Biochemist: What surface does this 72-residue minibinder cover on its target, a bacterial HEAT repeat domain-containing protein?

The target sequence is: MIDNLDQIREVAQKDTFINEITVFVDNLIAQDKTKALYLLKQLFFAPEIHPRVRYMLAQRLGKMGPIQLFQQLLSYFILRKFPDTLSLISALRSFNQPEAVPALVDYYPHASYREQLEIIETLAQVSAPETVEFLSQIFNDQIEYANALEPEQREEIRQNASSALSRKIMRFDSL

The starting binder is: NELKEAIEEQIEVLEEEKEKVEKSGGSSLEVLAIEMLINIARQLLAAVDDGDADDEDEDDIEDDLELIEDVV

Structural biologist: A largely helical one. The binder's second helix lies along the target from Gln71 to Leu79, while its third meets target Lys41, Phe45 and Tyr76. All structures and outcomes here are computed predictions, with no binding measured.

Biochemist: Does changing binder Leu37 to Phe disrupt the predicted association?

Structural biologist: Yes, severely. Leu37, in the second helix, rests against target Ser75, and with Phe the binder cannot be placed reliably. The rigid ring is probably too bulky there. Leucine stays.

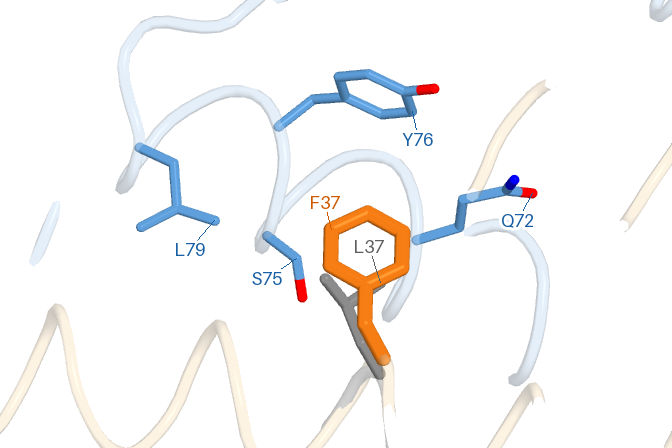
Leu37 to Phe, with the old side chain gray, the new one orange, and target Gln72, Ser75, Tyr76 and Leu79 blue. Here and below, any dashes link polar atoms that lie close in one sampled model; only those that persist from model to model count as bonds in the text.

Biochemist: Is predicted binding preserved, improved or reduced following Ile40 to Val and Asp64 to Thr?

Structural biologist: Improved. The smaller Val40 keeps target Gln71 and Gln72 and adds Gln68. Thr64 gives up the salt bridge to target Lys41, but binder Asp60 takes it over, and binder Ile68 gains a backbone hydrogen bond with target Tyr76. Either substitution could be responsible. This variant becomes the parent sequence, the base for further changes.

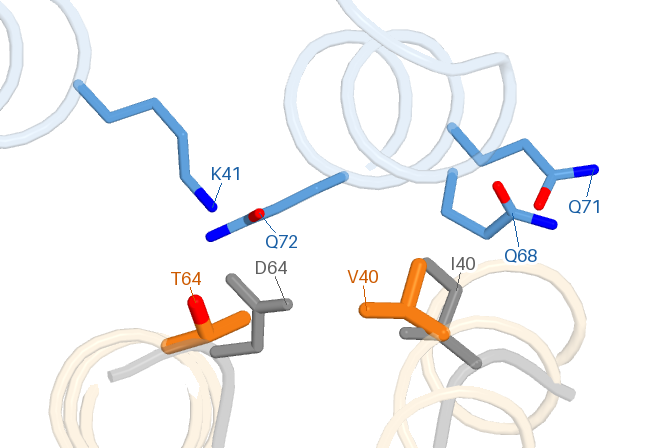
Ile40 to Val and Asp64 to Thr, with target Lys41, Gln68, Gln71 and Gln72.

Biochemist: How do Asp60 to Tyr and Val71 to Tyr affect computed affinity?

Structural biologist: It decreases sharply. Tyr60 touches target Lys41 and Pro66 but cannot form the salt bridge, and binder position 71 shifts from target Tyr76 to Leu79. Either loss might outweigh the contacts gained elsewhere, and neither substitution is kept.

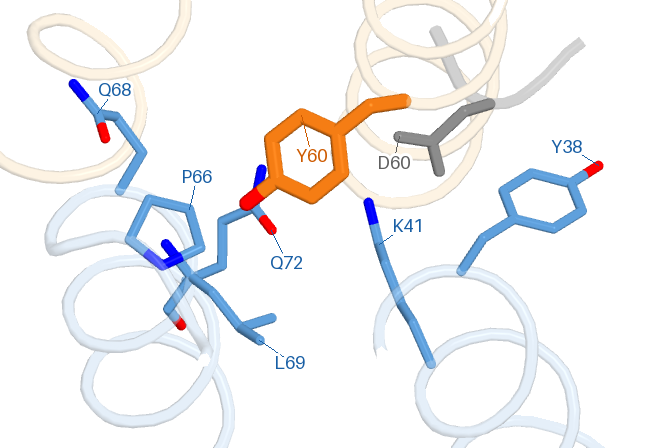
Asp60 to Tyr, with target residues including Tyr38, Lys41 and Pro66.

Biochemist: Is the interaction likely to be reinforced by Ala33 to Ile and Thr64 to Asp?

Structural biologist: No, it is predicted to be badly undermined. Ala33 nestles against target Ser75, Ile78 and Leu79, and the variant has no dependable bound arrangement. The starting binder accommodates Asp64, so I suspect crowding by the branched isoleucine.

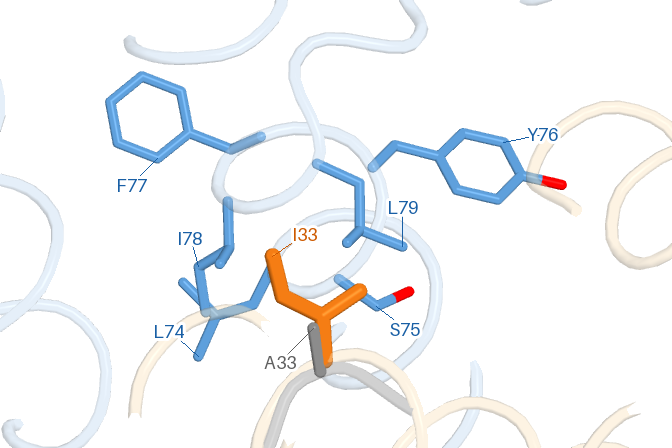
Ala33 to Ile, laid onto the parent sequence's pose, with target residues including Ser75, Ile78 and Leu79.

Biochemist: Do Glu56 to Leu and Asp59 to Gly disrupt the modelled association?

Structural biologist: No, it is essentially unaffected. Both acidic residues, in the third helix, only graze target Tyr38, and their replacements make no lasting contact, so little seems to be at stake. The parent sequence stands.

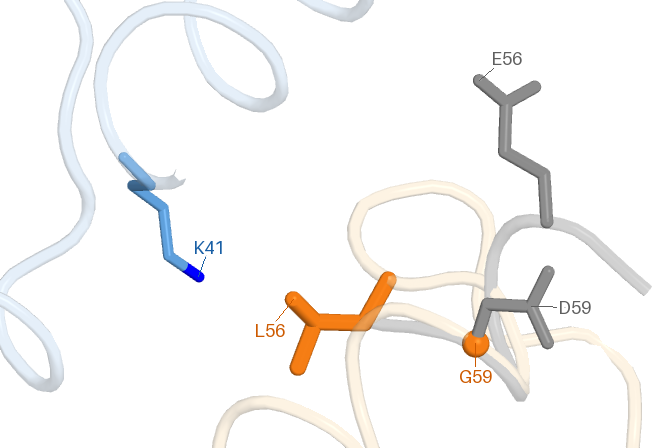
Glu56 to Leu and Asp59 to Gly, with the old binder laid onto the new pose and target Lys41 drawn.

Biochemist: Is predicted binding preserved, improved or reduced with Ala33 to Leu and Glu56 to Lys?

Structural biologist: Greatly reduced, and no convincing complex emerges. Reversing the charge at the peripheral position 56 may contribute, but this again suggests that a large side chain cannot fit where alanine meets target Ser75, Ile78 and Leu79.

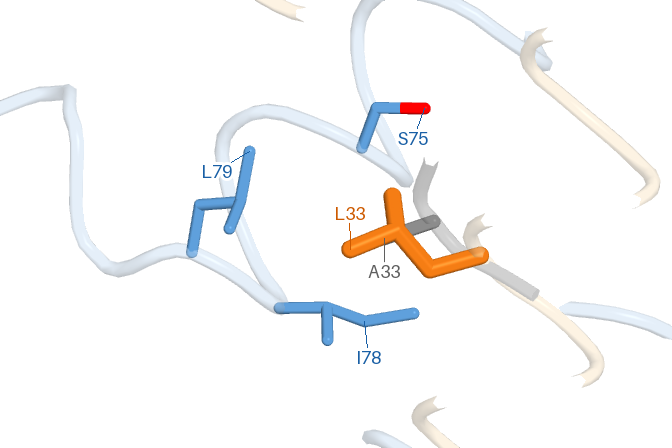
Ala33 to Leu, with target Ser75, Ile78 and Leu79.

Biochemist: What do Leu29 to Phe, Asp59 to Glu and Leu67 to Phe do to expected affinity?

Structural biologist: It falls steeply. Phe29 retains target Pro102, Ala103 and Asp106 but loses Ile78. Meanwhile Glu59 gains a hydrogen bond to target Tyr38, and Phe67 adds packing against target Tyr76. Losing the hydrophobic Ile78 contact may matter, but the contacts do not readily explain so large a drop.

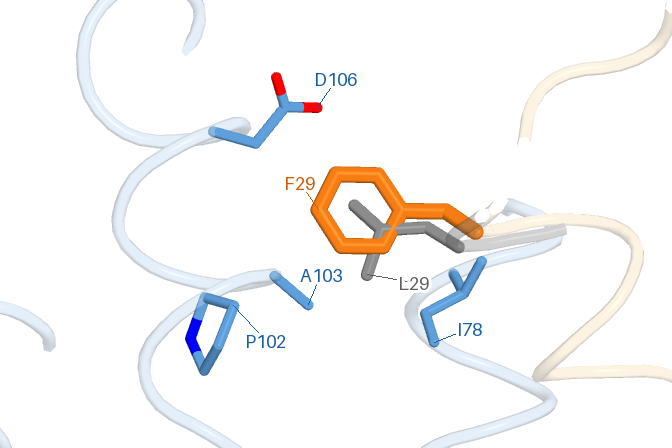
Leu29 to Phe, with target Ile78, Pro102, Ala103 and Asp106.

Biochemist: Is Gln43 to His likely to reinforce the interaction?

Structural biologist: Yes, it is predicted to. Gln43, in the second helix, leans against target Gln68. Histidine keeps that contact and adds a hydrogen bond, perhaps because its ring holds a polar nitrogen well placed for the glutamine's amide. His43 joins the parent sequence.

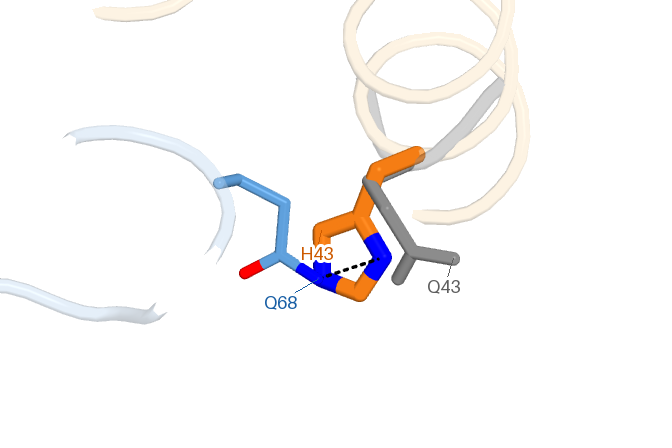
Gln43 to His, with target Gln68.

Biochemist: Does Asp59 to Asn disrupt the predicted association?

Structural biologist: No, it stays about the same. Both side chains merely brush target Tyr38, so the negative charge appears dispensable. The parent sequence keeps Asp59.

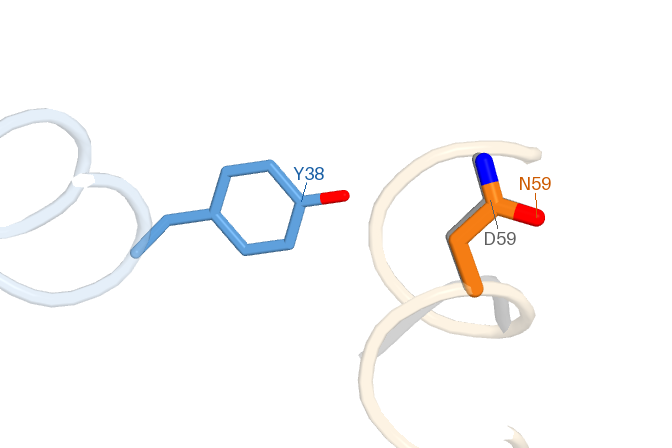
Asp59 to Asn, with target Tyr38.

Biochemist: Following Met36 to Ser and Val40 to His, is modelled binding preserved, improved or reduced?

Structural biologist: Heavily reduced. Met36 lies across target Gln71, Leu74 and Ser75, with binder Val40 a turn away against target Gln68 and Gln72. The variant's placement is uncertain. Serine may leave a gap, or histidine may crowd a site suited to a compact nonpolar group.

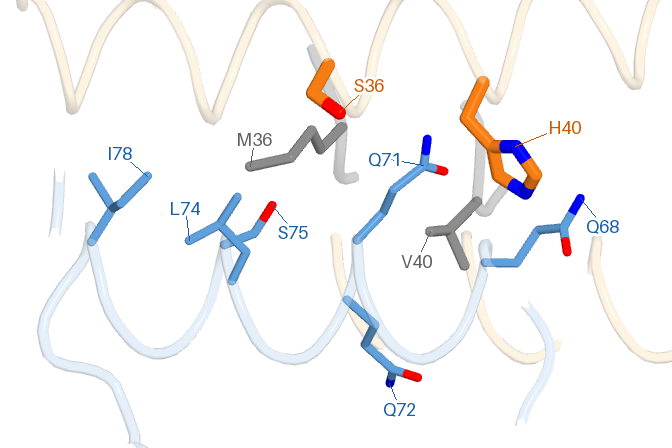
Met36 to Ser and Val40 to His, with target residues including Gln68, Gln71, Gln72 and Leu74.

Biochemist: What is the effect of Ile7 to Leu on computed affinity?

Structural biologist: A large decrease, although neither residue makes sustained contact with the target from the first helix. Binder Leu29 loses target Ile78, binder Asn39 loses its hydrogen bond to target Gln71, and binder Asp60 loses target Tyr38, while other contacts form. Moving the side chain's branch may alter how the binder's helices pack together.

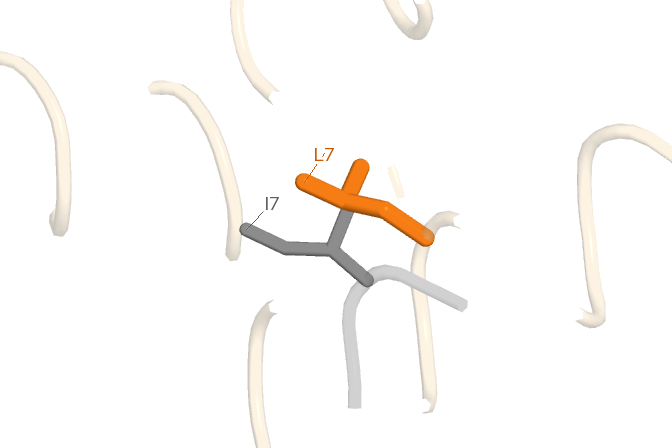
Ile7 to Leu, with no target residue near enough to draw.

Biochemist: Are Asp60 to Arg and Leu67 to Ile likely to reinforce the interaction?

Structural biologist: No, they are expected to weaken it greatly. Arg60 still touches target Tyr38, but the salt bridge is gone, and its positive charge may repel target Lys41. Ile67 keeps target Phe45 and adds packing against Tyr76, while binder Asn39 loses its hydrogen bond. Both variants that replace Asp60 fare poorly, though neither changes it alone.

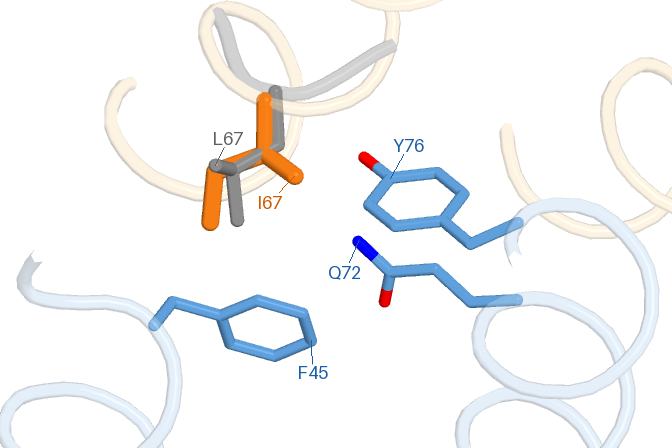
Leu67 to Ile, with target Phe45, Gln72 and Tyr76.

Biochemist: Do Leu32 to Tyr, Met36 to Leu and Asp54 to Ser disrupt the predicted association?

Structural biologist: No, they promote it. Leu32 has no stable target contact, whereas Tyr32 reaches target Ile78. Leu36 preserves methionine's contacts with target Gln71, Leu74 and Ser75, and loop position 54 stays off the interface. Covering Ile78 with a ring is a plausible benefit, but the effects cannot be separated. All three enter the parent sequence.

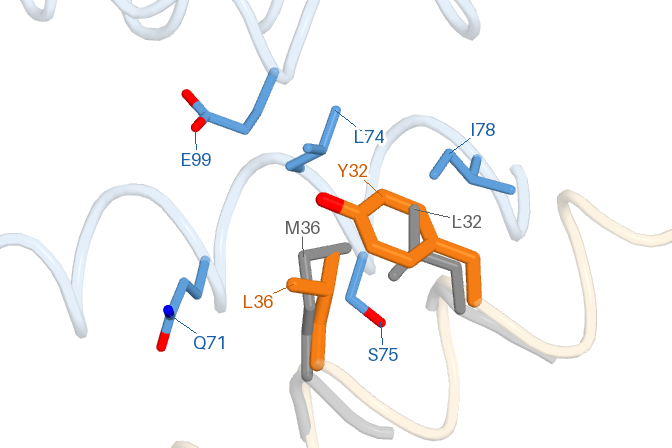
Met36 to Leu and Leu32 to Tyr, with target Gln71, Leu74, Ser75, Ile78 and Glu99.

Biochemist: Is expected binding preserved, improved or reduced after Leu36 to Tyr and Leu37 to Lys?

Structural biologist: Drastically reduced. Both leucines sit against target Ser75, and without them no trustworthy docking emerges. A bulky ring at 36, a partly buried charge at 37, or both could spoil this close fit. The leucines stay.

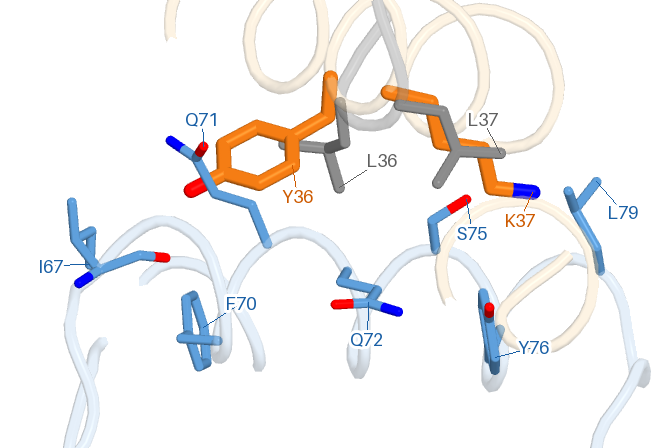
Leu36 to Tyr and Leu37 to Lys, laid onto the parent sequence's pose, with target residues including Gln71, Gln72, Ser75 and Tyr76.

Biochemist: How does predicted affinity respond to Ala41 to Leu and Ala53 to Leu?

Structural biologist: It increases. Neither position 41 in the second helix nor 53 in the loop engages the target consistently, before or after. However, binder Leu37 now also reaches target Gln72 and Tyr76, and binder Glu56 settles against target Tyr38. The larger side chains may adjust the binder's own packing. Both are carried forward.

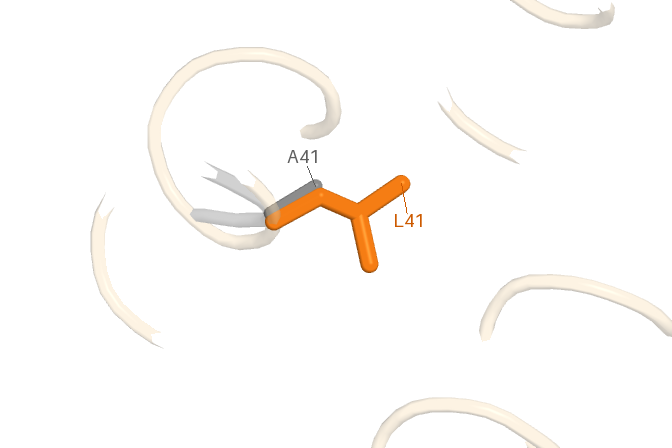
Ala41 to Leu, with no target residue close enough to show.

Biochemist: Which variant is best overall?

Structural biologist: That one, which has a confidently modelled interface and is predicted to bind far better than the starting design. It carries Tyr32, Leu36, Val40, Leu41, His43, Leu53, Ser54 and Thr64.

Its sequence is: NELKEAIEEQIEVLEEEKEKVEKSGGSSLEVYAIELLINVLRHLLAAVDDGDLSDEDEDDIEDTLELIEDVV

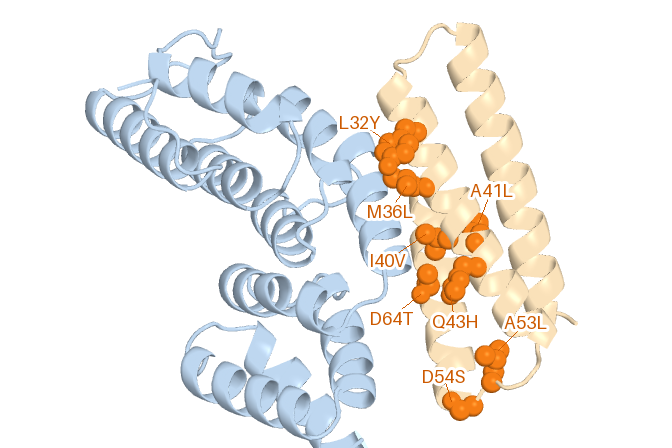
The final complex, with the target pale blue, the binder pale orange and side chains that differ from the start as orange spheres.

Biochemist: What does this target want from a binder?

Structural biologist: The predictions favor a closely fitted, nonpolar second helix: small Ala33 and aliphatic Leu36 and Leu37 around target Ser75, Leu29 and Tyr32 against target Ile78, and compact Val40 among the target's glutamines. Polar His43 suits target Gln68, although its hydrogen bond does not persist in the final complex.

On the third helix, they favor acidic Asp60 opposite target Lys41, Leu67 against target Phe45, and Val71 against target Tyr76, which also forms backbone hydrogen bonds with binder Leu67 and Ile68. The acids at binder positions 56 and 59 seem dispensable.

They argue against extra bulk at 33 or 37 and, less directly, against large or polar replacements at 36 and 40 or removing the acid at 60. Positions away from the interface deserve care too, since even Ile7 to Leu carries a large predicted cost.